This target is a phosphopantetheine-binding protein from Methylosinus, and the sequence may be one domain of it. Proteins of this family typically carry their cargo on a flexible phosphopantetheine arm. The binder is a nanobody. Both structures and outcomes here are computed, not measured: every verdict on binding is a prediction that rests on a modelled interface, and whether any of these designs binds in reality is unknown.

Target sequence: MADDPQEKAKLVEEIIEVIAAEGMVDRTKVTPDATIESLDLKSVDIVMILTALEEKFNVYIPMDGSLQDAKTVEALIGAIAEYVMKEREKQ
Starting binder sequence: QVQLVETGGGLVQAGGSLRLSCVASGGTLTIIEMGWFRQAPGKERDFVAGIFIDTGFSYYQDSVKGRFTISRDNAKNTVYLQMNSLKPEDTAVYYCKATVSRSRTDPNRSDVWGRGTLVTVSS

Folding the sequences together gives this model.
């Protein structure tokens, strides 16, 4: 089995870069306790971020389940990273 | 030249706690992330926990999740590993690692290792 923690950490870094680029936010503000609101991200920003992530990882990212339940940026990013890892395992 | 010094190792009973510290000093390179690895006698060095220095995002090996917490104090250039509910299988030399680069955007990265600190958990 692949080493999930280090693969997840690499994905988390990549997701943070996309959030910062697409949302036009300072990377240092993308902290674990940040929220969509604290980063001043609007609905259109979220759509653009998810679209960029789908293209980057070549997956479809449904906005449901643990993604909808995420209250912090840490939880949201973690859920996306875990989803991407699971999609990669399906081959 | 970034240098890493670990402290806080020692002997502790199963169920006990220890706090490891890793102080980074020297050099002009940007520290991207820091982490902890451990090596038990006769085994390979295994990842334990890591943290991104600029954002504070952390990640853990499954076997320590919920028991260990990595944290940082950027003012002191220090990361900590709080180890709770220690088990005999946590016995190992714990090494601090830093990943460094000329800048956060420079893909050319290098690893720096500390000398390690011994943690012994008695049953």
């Amino acid at each position: 089995m692949a080493d999930d923690p280090q693969e997840k950490a690499k994905l988390v870094e990549e997701i943070i870069e996309v959030i910062a680029a697409e949302g036009m936010v300072d990377r240092t503000k993308v902290t674990p306790d940040a929220t969509i609101e604290s980063l001043d991200l609007k609905s259109v920003d979220i759509v653009m971020i998810l679209t960029a992530l789908e293209e980057k990882f070549n997956v479809y990212i449904p906005m449901d389940g643990s993604l909808q339940d995420a209250k912090t940026v840490e939880a949201l990013i973690g859920a996306i990273a875990e989803y991407v890892m699971k999609e990669r395992e399906k081959q | 030249q970034v240098q890493l010094v670990e402290t806080g190792g020692g002997l502790v009973q199963a169920g006990g706690s220890l706090r490891l510290s890793c102080v980074a000093s020297g050099g002009t390179l940007t520290i991207i992330e820091m982490g902890w690895f451990r090596q038990a006698p006769g085994k390979e060095r295994d990842f334990v926990a890591g943290i991104f220095i600029d954002t504070g995002f952390s990640y853990y090996q499954d076997s320590v999740k919920g028991r260990f917490t990595i944290s940082r104090d950027n003012a002191k250039n220090t990361v900590y590993l709080q180890m709770n509910s220690l088990k005999p299988e946590d016995t190992a030399v714990y090494y601090c690692k830093a990943t460094v680069s000329r800048s956060r955007t420079d893909p050319n990265r290098s690893d720096v290792w500390g000398r390690g600190t011994l943690v012994t958990v008695s049953s």

Numbering runs sequentially along each chain as shown, so it won't match the usual antibody schemes.

The site lies mostly on the target's helices, from P5 to E17, with R27, T28, E74 and I77 alongside and the loop residues D3, V30, T31 and P32 at the edge. It mixes greasy surface (A9, V12, I16, I77) with charge of both signs (K8 and R27 against E13, E17 and E74). In the starting design, the binder's CDR2 covers much of this surface. Each step below edits the best design so far, called the baseline.

### Step 1: F52->L and Y59->F

Both edits are in CDR2. In the starting design, F52 packs against the target's A9 and E13, and Y59 rests on A9. F52->L with Y59->F is expected to improve binding by a large margin, so both edits carry forward. L52 keeps only E13, while F59 now covers K8, A9 and V12, and the framework residue F37 picks up Q6. Losing the tyrosine's polar hydroxyl probably suits this greasy patch, though the pair is not tested apart.

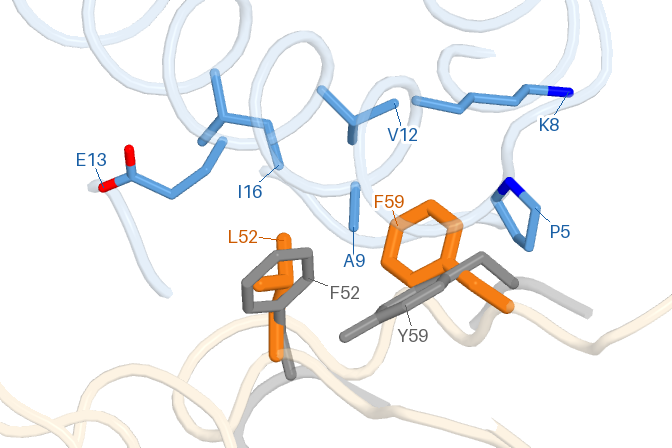
Binder edits F52->L and Y59->F, old side chains gray and new ones orange, beside the target's P5, K8, A9, V12, E13 and I16 in blue. Throughout, dashed lines are the polar contacts of just the one model drawn; the text follows the consensus of the predictions, so the two can differ.

### Step 2: D54->N and K97->H

D54, in CDR2, forms a salt bridge with the target's R27. K97, in CDR3, only grazes Q6. The binder is altered by D54->N and K97->H, and its predicted grip on the target is thereby loosened severely; the baseline stands. The model no longer places the binder reliably, so there are no new contacts to read. Asparagine is close to aspartate in size but has no charge, so the lost attraction to R27 is a plausible cause.

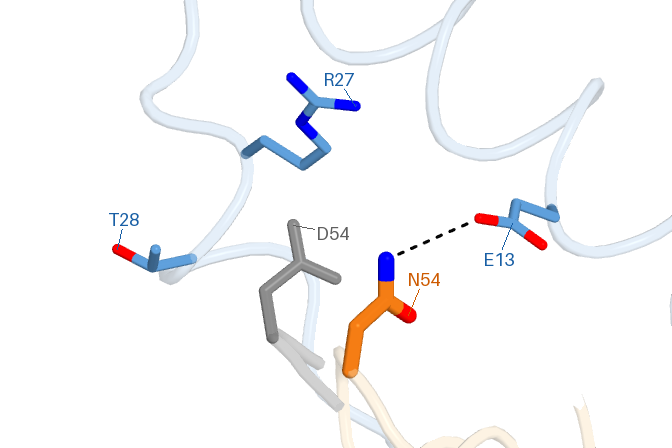
Binder edit D54->N near the target's E13, R27 and T28.

### Step 3: F59->Y and T105->S

F59 packs on the target's K8, A9 and V12, and T105, in CDR3, lightly touches E17. Where F59->Y and T105->S are made, the binder's predicted affinity slips a long way, and neither edit is kept. No dependable pose comes back. T105->S is a small change at a slight contact, so the hydroxyl returned to position 59 is the likelier problem, but that is an inference.

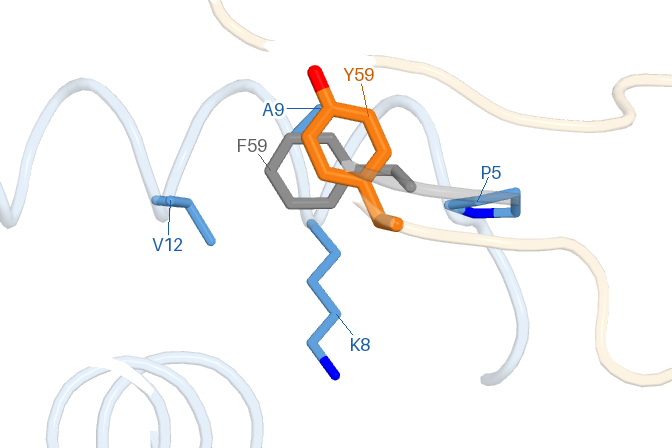
Binder edit F59->Y beside the target's P5, K8, A9 and V12.

### Step 4: G56->I and F59->S

G56, in CDR2, brushes the target's P32; F59 still covers K8, A9 and V12. It is G56->I with F59->S that is being evaluated, and the resulting binder is predicted to be a much looser binder of the target than the baseline, which stays. The modelled placement is again unreliable. Serine is small and polar, so it probably can't replace the greasy cover of phenylalanine; what isoleucine does at 56 can't be separated out.

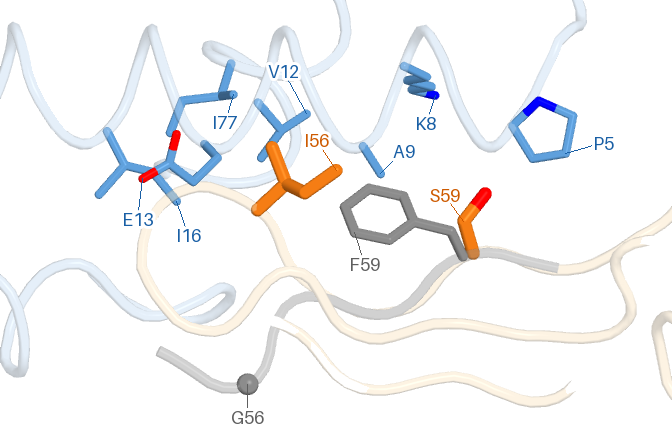
Binder edits G56->I and F59->S, laid onto the earlier design's pose, with the target's P5, K8, A9, V12, E13, I16 and I77.

### Step 5: R104->F and R109->Y

Both residues are in CDR3. R104 packs on the target's R27 despite carrying the same charge, and R109 forms a salt bridge with E13. If this binder is edited by R104->F and R109->Y, it is predicted to bind the target less strongly, and the baseline stands. F104 still packs on R27, but Y109 merely skims E13, and the binder's D54 now sits near that like-charged glutamate. The missing positive charge at 109 may well be what costs.

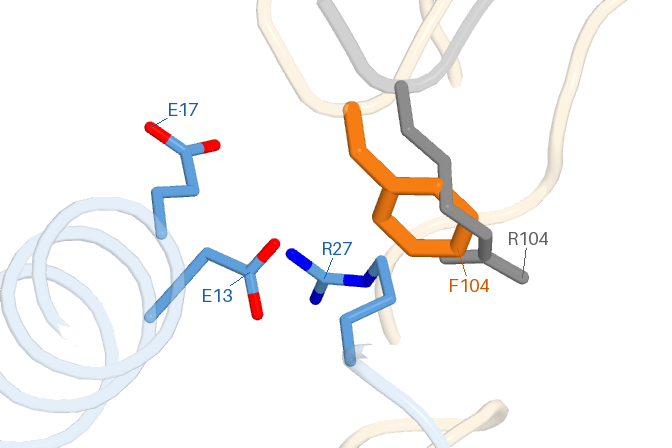
Binder edit R104->F near the target's E13, E17 and R27.

### Step 6: F59->Y and R109->Y

F59 covers the target's K8, A9 and V12, and R109 pairs with E13. F59->Y with R109->Y is expected to weaken binding greatly, so neither is adopted. The model gives no pose worth trusting. One edit adds a hydroxyl at a greasy contact and the other removes a charge facing E13; either could contribute, and the step can't divide the blame.

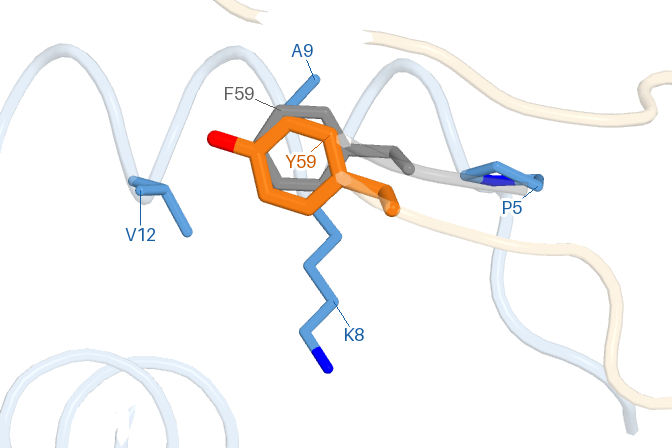
Binder edit F59->Y beside the target's P5, K8, A9 and V12.

### Step 7: E33->R and R109->I

E33, in CDR1, just reaches the target's A9, while R109 holds its salt bridge with E13. The binder is altered by E33->R and R109->I. Its predicted grip on the target is thereby loosened, and the baseline stays. The binder also settles in a different pose: R33 packs on the target's V47, hydrogen-bonds to T51 and pairs with E54, while I109 packs on S43, V47 and M63. Isoleucine can't pair with E13, which may help explain why the original site is abandoned.

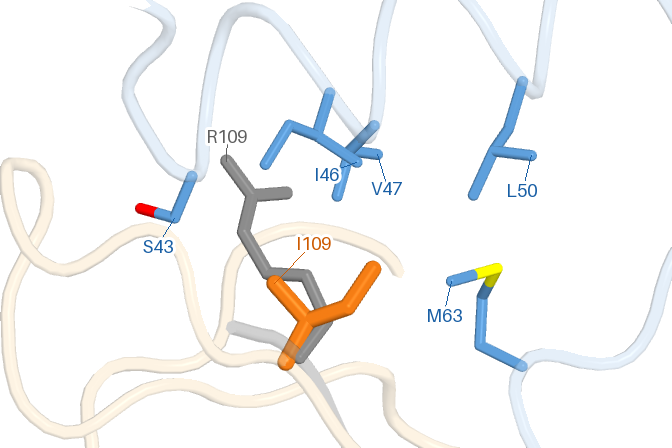
Binder edit R109->I, with the old binder laid onto the new pose, near the target's S43, I46, V47, L50 and M63.

### Step 8: G56->K and R104->Y

G56 brushes the target's P32, and R104 packs on the like-charged R27. Where G56->K and R104->Y are made, the binder's predicted affinity climbs, and both edits join the baseline. K56 touches P32 as lightly as glycine did. Y104 still packs on R27, now without a matching charge, and that relief is a reasonable guess at the gain. The model no longer shows D54's salt bridge with R27, so the improvement comes despite an apparent loss.

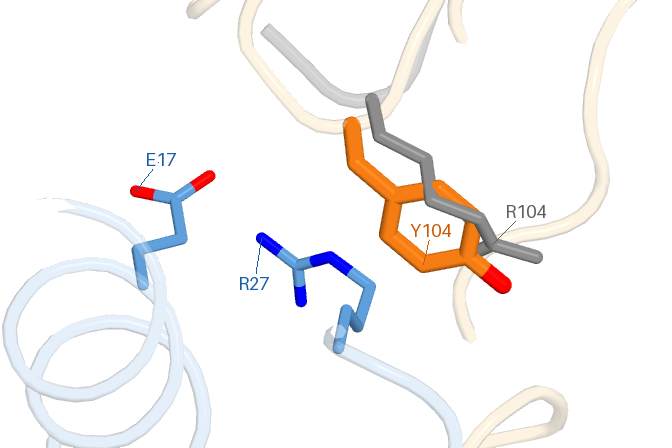
Binder edit R104->Y near the target's E17 and R27.

### Step 9: I32->P and F57->Y

I32, in CDR1, packs on the target's E13. F57, in CDR2, has the broadest contact of all, with V12, I16, T31, P32, E74 and I77. It is I32->P with F57->Y that is being evaluated, and the resulting binder is predicted to be a far looser binder of the target than the baseline, which is retained. P32 of the binder only grazes E13. Y57 keeps every neighbour and adds a hydrogen bond to the backbone of T31, and D54 regains its salt bridge with R27. These contacts don't account for so large a drop.

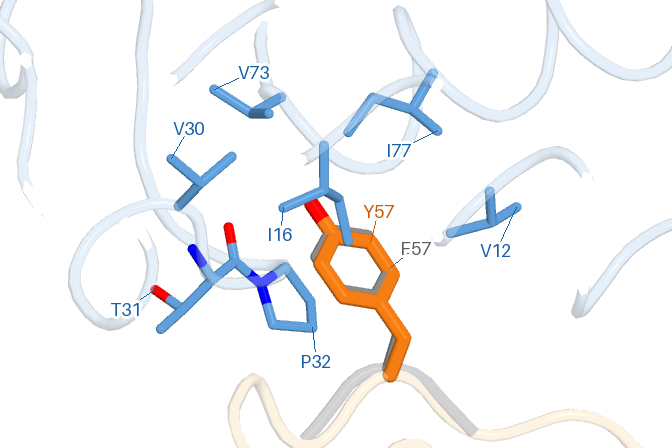
Binder edit F57->Y among the target's V12, I16, V30, T31, P32, V73 and I77.

### Step 10: F59->D and Y104->N

F59 packs on the target's K8, A9 and V12, and Y104 on R27. If this binder is edited by F59->D and Y104->N, it is predicted to bind the target much less strongly, and the baseline stands. No reliable placement survives. Aspartate could in principle attract K8, but it is charged and poorly suited to A9 and V12, and asparagine lacks tyrosine's ring.

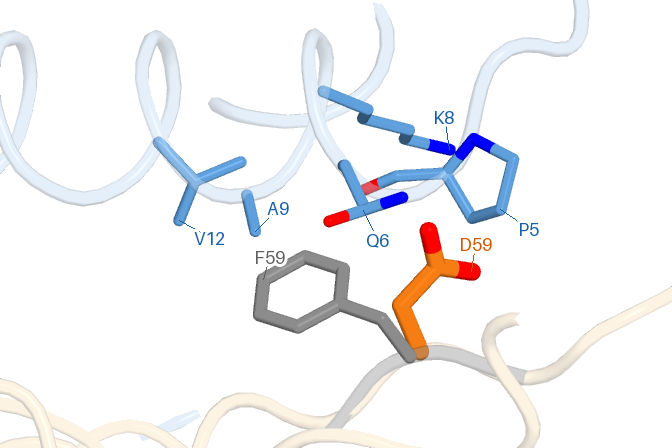
Binder edit F59->D, laid onto the earlier design's pose, with the target's P5, Q6, K8, A9 and V12.

### Step 11: F59->Y and R109->A

F59 keeps its cover over the target's K8, A9 and V12; R109 now pairs with both E13 and E17. F59->Y with R109->A is expected to weaken binding severely, and neither is carried forward. The pose is lost to the model. Alanine has no charge to offer the two glutamates, a likely handicap, but the change at 59 comes with it.

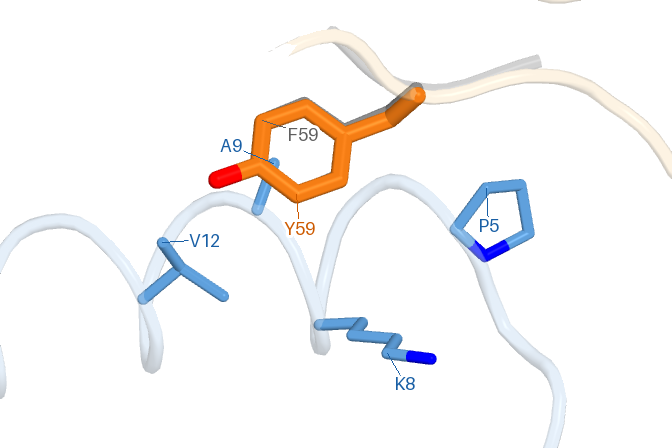
Binder edit F59->Y beside the target's P5, K8, A9 and V12.

### Step 12: E33->M and K97->N

E33 barely meets the target's A9, and K97 does little more at Q6. The binder is altered by E33->M and K97->N, and its predicted grip on the target is thereby tightened; both edits enter the baseline. M33 now packs on A9, N97 has no lasting contact, and Y104 extends to E17. A greasy side chain probably suits A9 better than a charged one, though K97->N may also play a part.

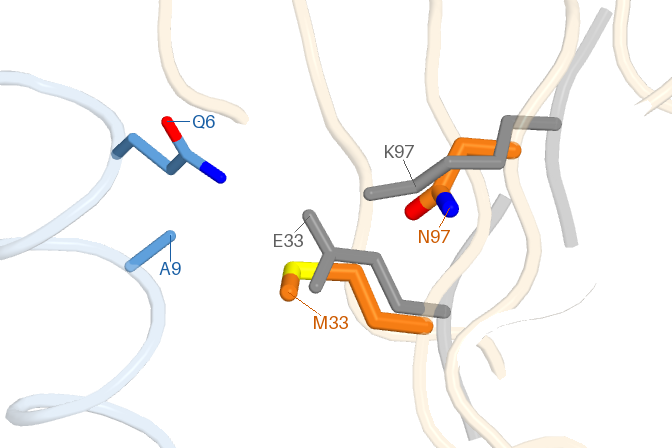
Binder edits E33->M and K97->N near the target's Q6 and A9.

### Step 13: F59->Y and Y104->R

F59 covers the target's K8, A9 and V12, and Y104 packs on E17 and R27. Where F59->Y and Y104->R are made, the binder's predicted affinity slips sharply, and the baseline holds. The model can't settle on a pose. Arginine at 104 puts like charge back beside R27, which may add to any cost of the hydroxyl at 59.

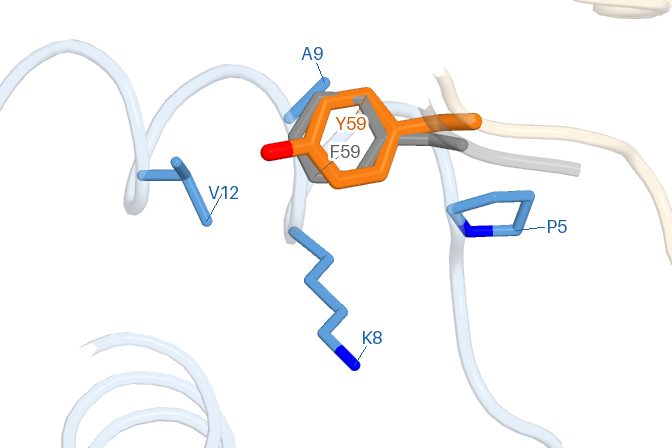
Binder edit F59->Y beside the target's P5, K8, A9 and V12.

### Step 14: L52->F and Y104->W

L52 packs on the target's E13, and Y104 on E17 and R27. It is L52->F with Y104->W that is being evaluated, and the resulting binder is predicted to be a far looser binder of the target than the baseline, which stays. F52 gains A9 and V12 beside E13, and D54 packs on R27, but W104 drops E17 and I32 loses E13. Bulkier rings may disturb their neighbours, yet the contacts alone don't explain the size of the fall.

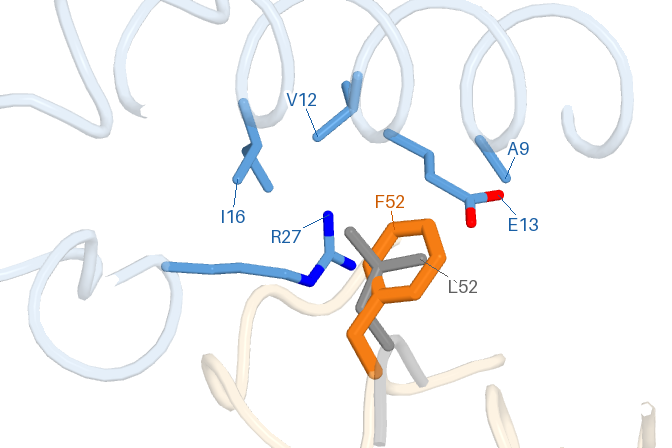
Binder edit L52->F near the target's A9, V12, E13, I16 and R27.

### Step 15: T55->I and F57->Y

T55, in CDR2, packs on the target's I16, R27 and V30, beside F57 with its wide contact. If this binder is edited by T55->I and F57->Y, it is predicted to bind the target less strongly, and neither edit is kept. I55 holds I16 and gains T28 but gives up R27 and V30. Y57 hydrogen-bonds to the backbone of V30 and T31 but loses I77, and Y104 lets go of E17. The new hydrogen bonds apparently don't repay the packing lost.

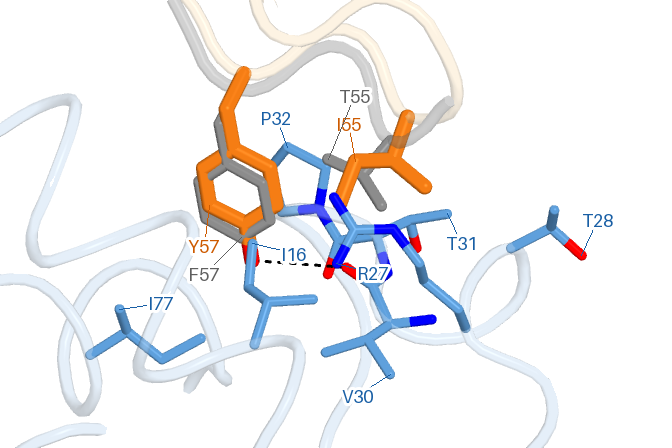
Binder edits T55->I and F57->Y near the target's I16, R27, T28, V30, T31, P32 and I77.

### Step 16: D54->W and R109->H

D54 forms a salt bridge with the target's R27, and R109 one with E13. D54->W with R109->H is expected to weaken binding drastically, so the baseline stays. W54 packs on T28 instead, H109 finds no stable partner, and T55 loses R27. Both salt bridges disappear together, which is probably the heart of it.

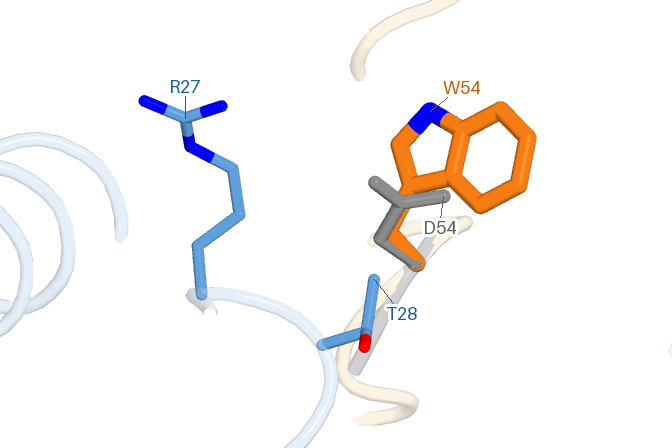
Binder edit D54->W near the target's R27 and T28.

### Step 17: D54->Q and F57->L

D54 pairs with the target's R27, and F57 packs on V12, I16, T31, P32, E74 and I77. The binder is altered by D54->Q and F57->L. Its predicted grip on the target is thereby loosened badly, and the baseline is unchanged. The model offers no trustworthy pose. Glutamine is polar but uncharged, and leucine has no aromatic ring, so either edit could plausibly do harm.

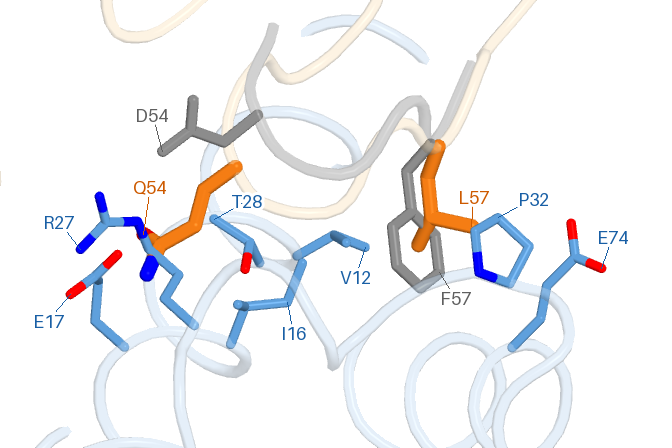
Binder edits D54->Q and F57->L, laid onto the earlier design's pose, with the target's V12, I16, E17, R27, T28, P32 and E74.

### The design that stands

The best design is the baseline from step 12, predicted to bind far better than the start. It carries M33, L52, K56, F59, N97 and Y104.

Final binder sequence: QVQLVETGGGLVQAGGSLRLSCVASGGTLTIIMMGWFRQAPGKERDFVAGILIDTKFSFYQDSVKGRFTISRDNAKNTVYLQMNSLKPEDTAVYYCNATVSRSYTDPNRSDVWGRGTLVTVSS

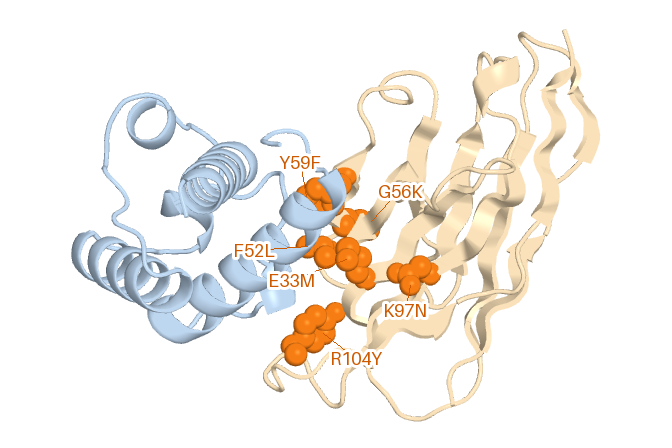
The whole final complex, target pale blue and binder pale orange, with the side chains that differ from the start as orange spheres.

### What this target wants from a binder

The predictions favor a greasy, aromatic CDR2 held in place by charges. Position 59 wants phenylalanine over the target's K8, A9 and V12: tyrosine fails there with four different partners, and serine and aspartate fail too, though never alone. Position 57 also favors phenylalanine, against V12, I16, P32 and I77; tyrosine's extra hydrogen bonds don't rescue it, and leucine fares no better. At 52, leucine looks preferable to phenylalanine, even though phenylalanine touches more.

Position 54 favors aspartate facing R27. Asparagine, glutamine and tryptophan all accompany large losses, although step 8 improves even without a visible salt bridge. Position 109 favors arginine facing E13; tyrosine, isoleucine, alanine and histidine all come with weaker predictions. At 104, tyrosine against R27 and E17 is the best choice seen, and arginine is best avoided beside R27. At 33, methionine suits A9.

Avoid polar groups on the greasy patch and neutral replacements for the paired charges, and don't judge an edit by its contact list alone. Since every step changes two residues, single edits at 52, 59, 104 and 109 would be the most useful next test.